The target was a carrier domain-containing protein from Bacteroidota, possibly a single domain of a larger chain. The binder was a 125-residue nanobody.

Target sequence: MQHRKRIAIYRALRKLGVPRDEITLASKFNKDLHFDEKDWICLLFLVESRLNISIDDAEIHPSDSIRDFVQLIEMGSQQKSFKS

Starting nanobody: QVQLQESGGGLVQAGGSLRLSCAASGRLSSDTDMGWFRKAPGKEREFVAAIDLRDGDTYYADSVKGRFAFSRDNAKNTVYLQMNSLKPEDTAVYYCVALDLSGVDRRGGGPDLYWGQGTQVTVSS

Predicted starting complex, target first:
């Protein structure tokens, strides 16, 4: 289940041209991958469509690492359906 | 350069149907994802539906699955979103988006992203 999410994120990054060597948990989107606002919009669309989820833009930060993004996606699918 | 034009929004009673159109002016490669997201006042944007133009695969948010359907008109460079069994929670501005992934290379170029101005869908109870 979490394996599918990591695969989808990996594939989206590859589609956006990120070299395989640069896809590590420590890689930072702004400083290491040089993502701009357009790159983020594209990444979110690819991930949301393939995983059938909605990602809250307010939880995305320019200094995030791939680890932070993976954790956001994995946590959201487990807990976001809980309603008070 | 590609421009997207949405149409087909409007007012409809719950249980009704609308058909959104997104026409692309200009050339999109076969290596393109097209789709829709929506934004309601006071809420974050929400993925609705997408189609991968390379193979025709479609993707839908759980909240719309079974009620919304993609189709395309190859001759008119247009995609459609048929929205059936509409609910008040479907009320939003719907935006068409196109991601042209041809030639993406982080050393030479990123994706081409296009989106429209949006079309209002209002579902009354």

The site was largely helical, with a hydrophobic patch (target I41, C42, F45 and L46) bordered by charged residues, including K15, D39, E48 and R50. The nanobody approached it with its three CDR loops and part of its framework. Numbering runs sequentially along each chain, without an antibody scheme.

All structures and binding effects described here were computed, not measured. Each mutant was compared with the baseline, the best design up to that point, and every substitution was in the binder.

## Mutant 1

CDR3 received L to Y at position 99, L to Y at 101, V to L at 104 and R to S at 106. L99 had packed against target C42 and L46, L101 against K15, and V104 against L16. R106 had lain along target G17, V18 and F35, hydrogen-bonding to the backbone of L33 and H34 and forming a salt bridge with D39.

In the prediction, these substitutions appeared to compromise binding severely. No reliable pose emerged. Serine lacks arginine's reach and charge, a plausible cause, although the three larger side chains may also have interfered.

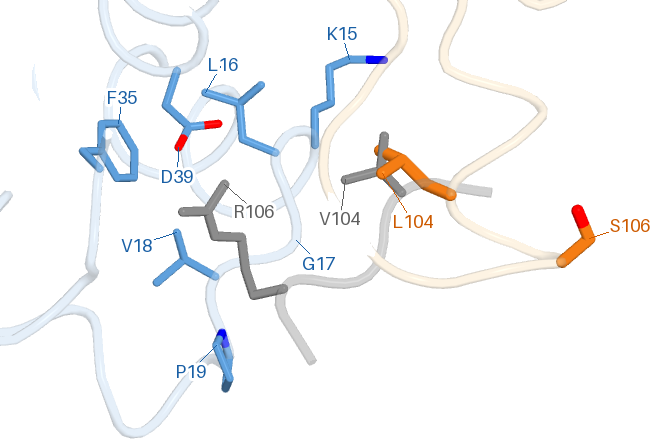
R to S at 106 and V to L at 104, overlaid on the baseline pose near target L16, V18 and D39, with old side chains gray, new ones orange and target residues blue. In every panel, a dashed line is a polar contact in that particular model; the text goes by what most predictions agree on, which may be fewer bonds.

## Mutant 2

The substitutions were Y to Q at position 59, R to F at 106 and R to T at 107. Y59, in CDR2, had rested on target S49 and R50. R106 had paired with target D39, while R107 had no stable partner.

This mutant was predicted to lose much of its affinity, and its placement was uncertain. Phenylalanine cannot form a salt bridge and glutamine lacks tyrosine's flat ring, so two separate contact regions may have suffered.

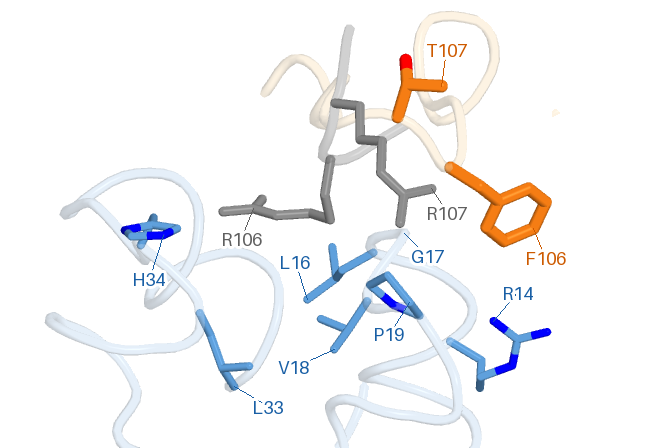
R to F at 106 and R to T at 107, overlaid on the baseline pose near target V18, L33 and H34.

## Mutant 3

This mutant combined G to D at position 35, Y to N at 59, R to Q at 106 and P to W at 111. G35 had grazed target F45, and P111 had packed on target L16 and C42, its backbone hydrogen-bonded to K38. Y59 and R106 had their original contacts.

After these substitutions, the modelled binder likely bound far more loosely. It had no dependable pose. Placing a charge beside hydrophobic target F45, or a bulky ring where proline had fitted, could each have been costly.

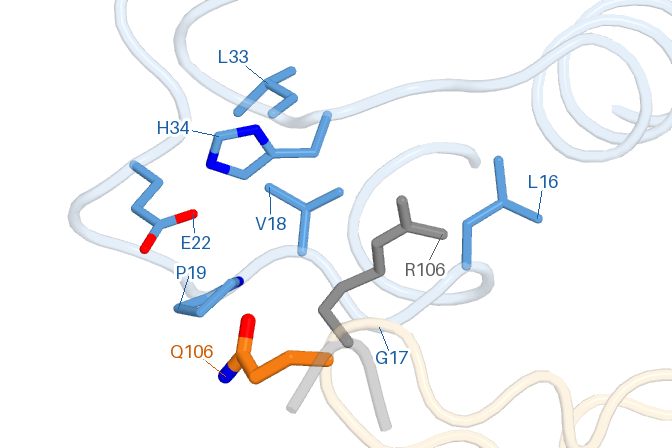
R to Q at 106, with target L16, V18, L33 and H34.

## Mutant 4

Next came G to Y at position 35, R to N at 106, P to I at 111 and L to H at 113. L113 had covered target K38, I41 and C42, with P111 also on C42, G35 near F45 and R106 at D39.

The computed verdict was strongly unfavorable, with no trustworthy arrangement of the complex. Histidine is more polar than leucine and may have suited the hydrophobic patch poorly, but its effect could not be separated from the others.

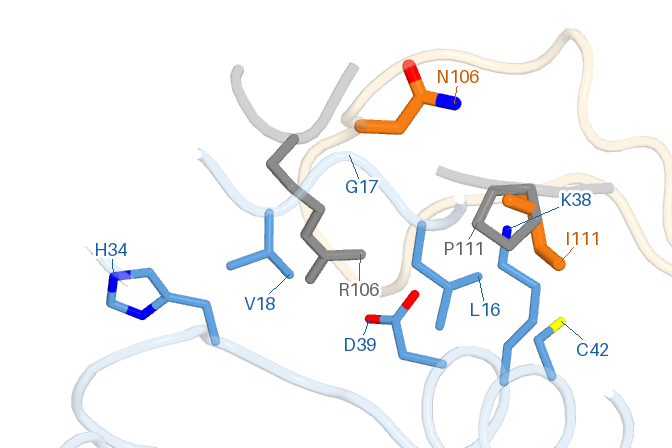
R to N at 106 and P to I at 111, overlaid on the baseline pose near target L16, D39 and C42.

## Mutant 5

The substitutions were A to H at position 50, Y to W at 59 and R to F at 106. A50 had packed against target F45, Y59 against S49 and R50, and R106 against G17, V18 and F35.

The predicted outcome was a loss of binding, and the pose was unresolved. Larger rings may have crowded CDR2 while the salt bridge from position 106 was removed.

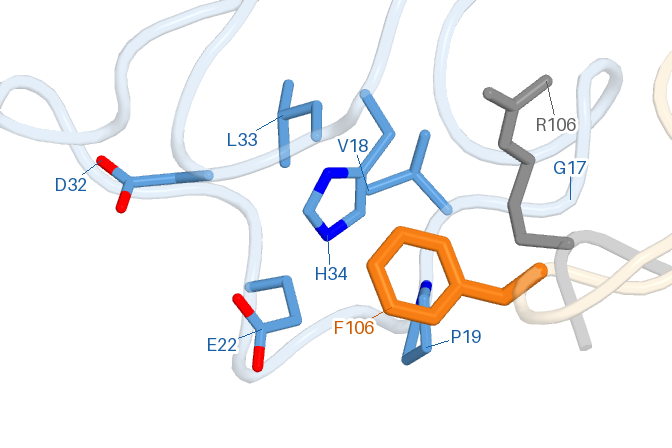
R to F at 106, with target V18, P19, L33 and H34.

## Mutant 6

This mutant carried M to F at position 34, Y to F at 59 and R to N at 106. M34 had only brushed target F45, Y59 had lain on S49 and R50, and R106 had reached D39.

The predicted change in binding was a decrease. F34 and F59 kept their predecessors' contacts, but N106 made no lasting contact, and binder D62 lost its backbone hydrogen bond to target N52. Short, neutral asparagine was therefore the likeliest cause.

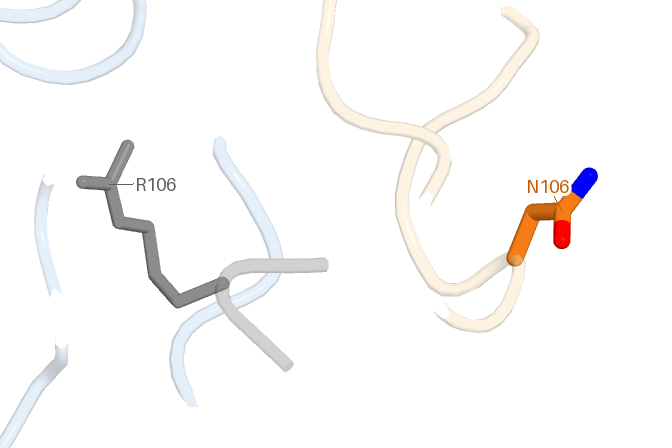
R to N at 106, with the baseline overlaid on the new pose and no target residue near enough to draw.

## Mutant 7

CDR3 received L to Y at position 99, L to I at 101 and L to M at 113. These leucines had touched target C42 and L46, K15, and the K38, I41 and C42 surface, respectively.

In the calculation, the substitutions appeared to weaken binding. The binder could not be placed with confidence, even with R106 intact. Tyrosine, the largest size increase, may have overfilled the space beside target C42.

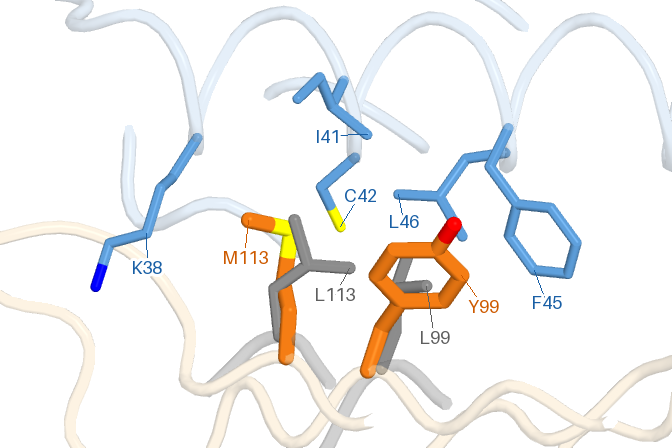
L to Y at 99 and L to M at 113, with target I41, C42, F45 and L46.

## Mutant 8

The substitutions were A to M at position 50, L to Q at 99 and R to G at 106. A50 and L99 had packed on the target's hydrophobic patch, and R106 had paired with D39.

This mutant lost predicted affinity by a wide margin and had no credible pose. Glycine removed the side chain at 106 entirely, and glutamine may have been too polar for the patch.

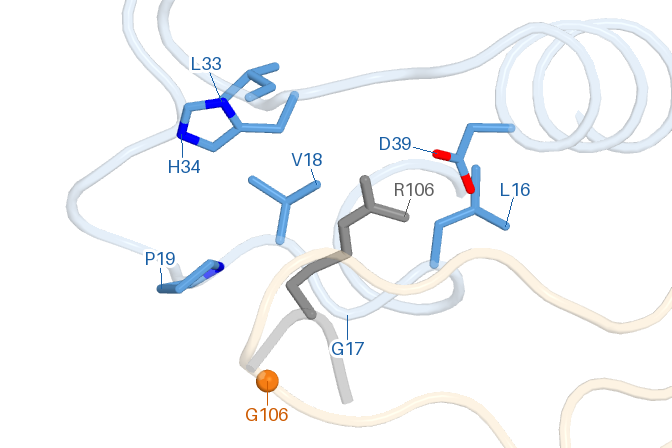
R to G at 106, overlaid on the baseline pose near target V18, H34 and D39.

## Mutant 9

This mutant combined V to I at position 97, R to F at 106 and L to F at 113. V97 had touched target F45, R106 had bridged to D39, and L113 had covered K38, I41 and C42.

After these substitutions, the binder was expected to bind more loosely. Its position remained uncertain. Added hydrophobic bulk apparently did not make up for arginine's polar interactions.

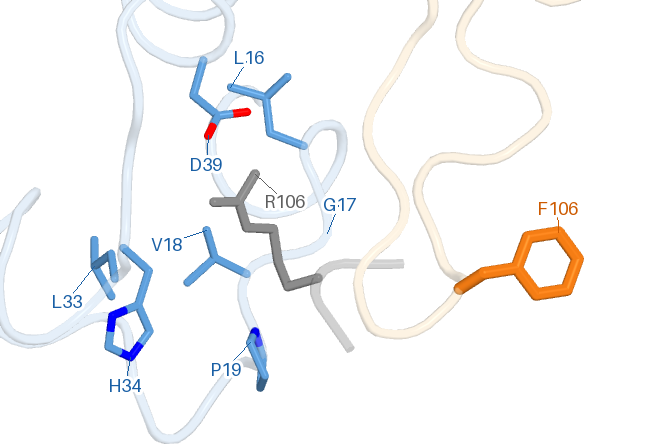
R to F at 106, overlaid on the baseline pose near target L33, H34 and D39.

## Mutant 10

CDR3 received L to V at position 99, L to V at 101 and S to A at 102. L99 had packed on target C42 and L46, and L101 on K15. S102 had no stable partner.

The computed verdict was favorable, and all three substitutions entered the baseline. V99 packed on target C42 and F45, V101 stayed on K15, and A102 remained free. Binder D33, already paired with target R50, gained a salt bridge to K15 and packing on L46. The shorter valines may have let CDR1 settle closer, although no substitution was tested alone.

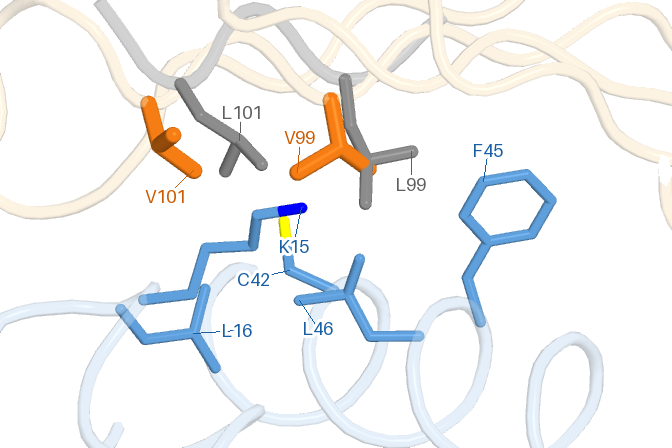
L to V at 99 and 101, with target K15, C42, F45 and L46.

## Mutant 11

The substitutions were D to L at position 52, V to Y at 97, R to K at 107 and P to K at 111. D52 had formed salt bridges with target K15 and R50. V97 had touched target F45, P111 had engaged L16, K38 and C42, and R107 had been free.

The predicted outcome was a loss of binding. The pose shifted: L52 merely packed on target R50, Y97 stayed on F45, K107 grazed P19, and K111 had no steady partner. Binder D31 gained a backbone hydrogen bond to target K15, but binder A50, Y59 and D62 each lost contacts. Removing the acid and the proline probably loosened both CDR2 and CDR3.

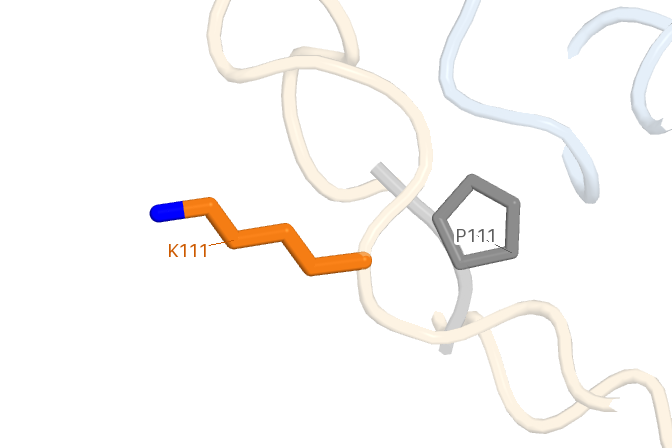
P to K at 111, with the baseline overlaid on the new pose and no target residue near enough to draw.

## Mutant 12

This mutant carried G to Y at position 35, R to H at 107, G to A at 110 and L to N at 113. G35 had lightly touched target F45, and G110 had skimmed K38 and D39. R107 had been free, and L113 had covered target K38, I41 and C42.

The predicted change in binding was a large decrease, with no convincing pose. The glycines may have allowed a close approach, and asparagine probably offered the patch too little hydrophobic surface.

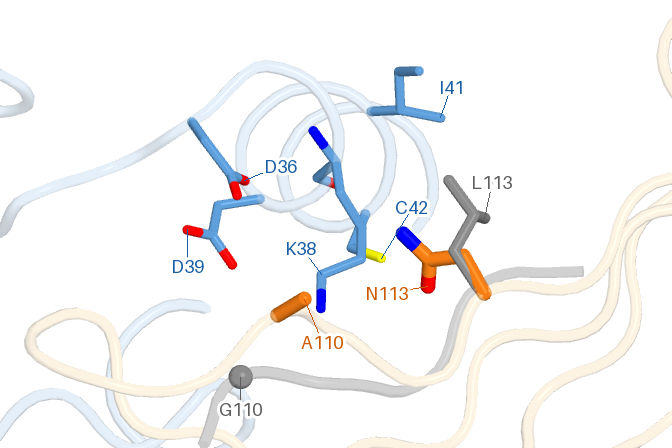
L to N at 113 and G to A at 110, overlaid on the baseline pose near target K38, D39, I41 and C42.

## Mutant 13

The substitutions were D to E at position 33, Y to E at 59, V to L at 99 and V to L at 104. D33 had paired with target K15 and R50 and packed on F45 and L46. Y59 had rested on target S49 and R50, V99 on C42 and F45, and V104 on L16.

In the prediction, these appeared to compromise binding heavily, leaving the pose undetermined. Leucine at 99 had been tolerated in the starting design, so the other substitutions were more suspect. Acidic side chains near target R50 apparently did not suffice without the right shape.

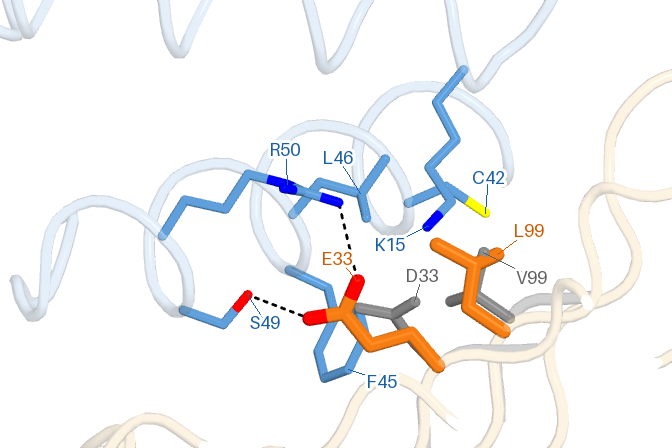
D to E at 33 and V to L at 99, with target K15, F45, L46 and R50.

## Mutant 14

This mutant combined D to N at position 55, D to N at 105, R to P at 107 and G to E at 108. None of the old residues had touched the target consistently.

The mutant gained predicted affinity and became the baseline, with all four substitutions retained. The new residues also made no steady contacts, but binder R106 gained a hydrogen bond to the backbone of target L16. Proline may have stiffened the loop around R106, though the contacts alone did not establish the cause.

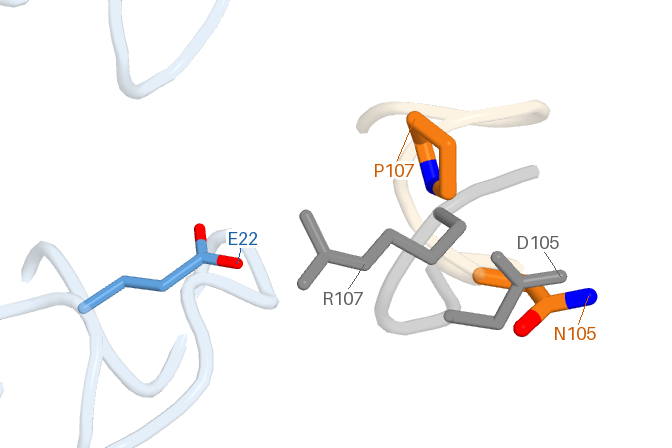
R to P at 107 and D to N at 105, with target E22.

## Mutant 15

The substitutions were M to N at position 34, V to E at 101 and R to W at 106. M34 had brushed target F45, and V101 had packed on K15. R106 had bonded to the backbone of target L16 and to D39, while packing on G17, V18 and F35.

After these substitutions, the modelled binder likely bound much more loosely. N34 still brushed target F45, and E101 packed on K15 without forming a salt bridge. W106 spread across target G17, V18, P19, E22, L33 and H34 but made neither of arginine's polar links. Broad packing seemed a poor replacement for them.

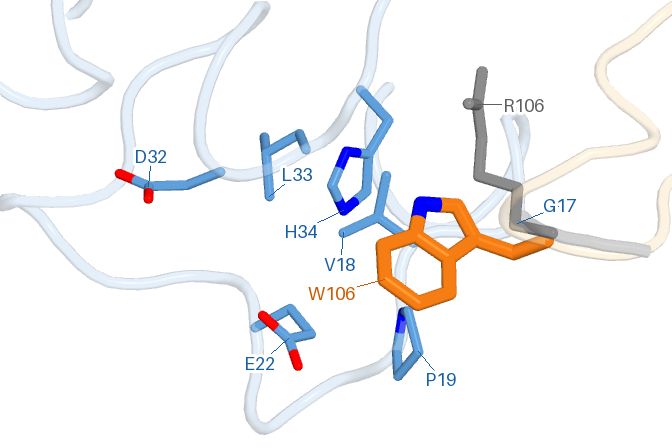
R to W at 106, with target V18, P19, E22, L33 and H34.

## Mutant 16

This mutant carried D to A at position 33, D to L at 52 and L to Y at 113. Both aspartates had paired with target K15 and R50, and L113 had covered K38, I41 and C42.

The computed verdict was strongly unfavorable, and no pose was reliable. Removing both acids probably left target K15 and R50 without charge partners, and tyrosine may have crowded the patch.

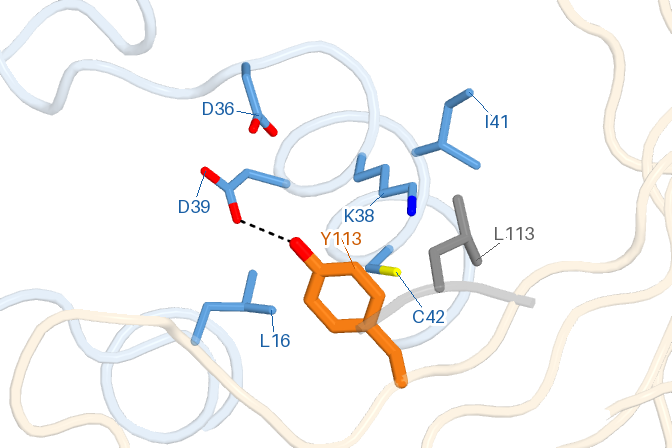
L to Y at 113, with target K38, I41 and C42.

## The resulting design

The best design was mutant 14, which also carried the substitutions of mutant 10. Its predicted binding was far better than that of the starting nanobody, although confidence in its interface was only moderate.

Final nanobody: QVQLQESGGGLVQAGGSLRLSCAASGRLSSDTDMGWFRKAPGKEREFVAAIDLRNGDTYYADSVKGRFAFSRDNAKNTVYLQMNSLKPEDTAVYYCVAVDVAGVNRPEGGPDLYWGQGTQVTVSS

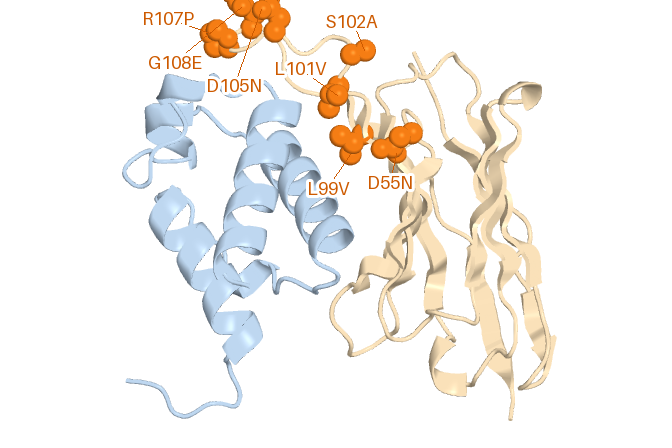
The final complex, with the target pale blue, the binder pale orange and side chains that differ from the start as orange spheres.

## What the target wanted

Substitutions always came in groups, so preferences at single positions were inferences. The predictions favored arginine at binder position 106, long enough to pack along the target's G17 and V18 loop and charged to pair with D39. Every mutant replacing it fared worse. They also favored aspartates at binder 33 and 52, facing target K15 and R50, and an aromatic ring at 59, against target S49 and R50.

Over the hydrophobic patch, the predictions favored compact nonpolar residues: binder A50, V97, V99, P111 and L113, with G35 left small and V101 nearby on target K15. The framework contributed too, with binder F47 on target F45, W115 on I41, R45 paired with E48 and D57, and D62 bonded to N52, though none of these was varied.

The changes to avoid, by these predictions, were adding bulk or polarity over the patch and trading salt bridges for hydrophobic packing. The computed gains came with modest trimming of side chains and with changes to loop residues beside the existing contacts.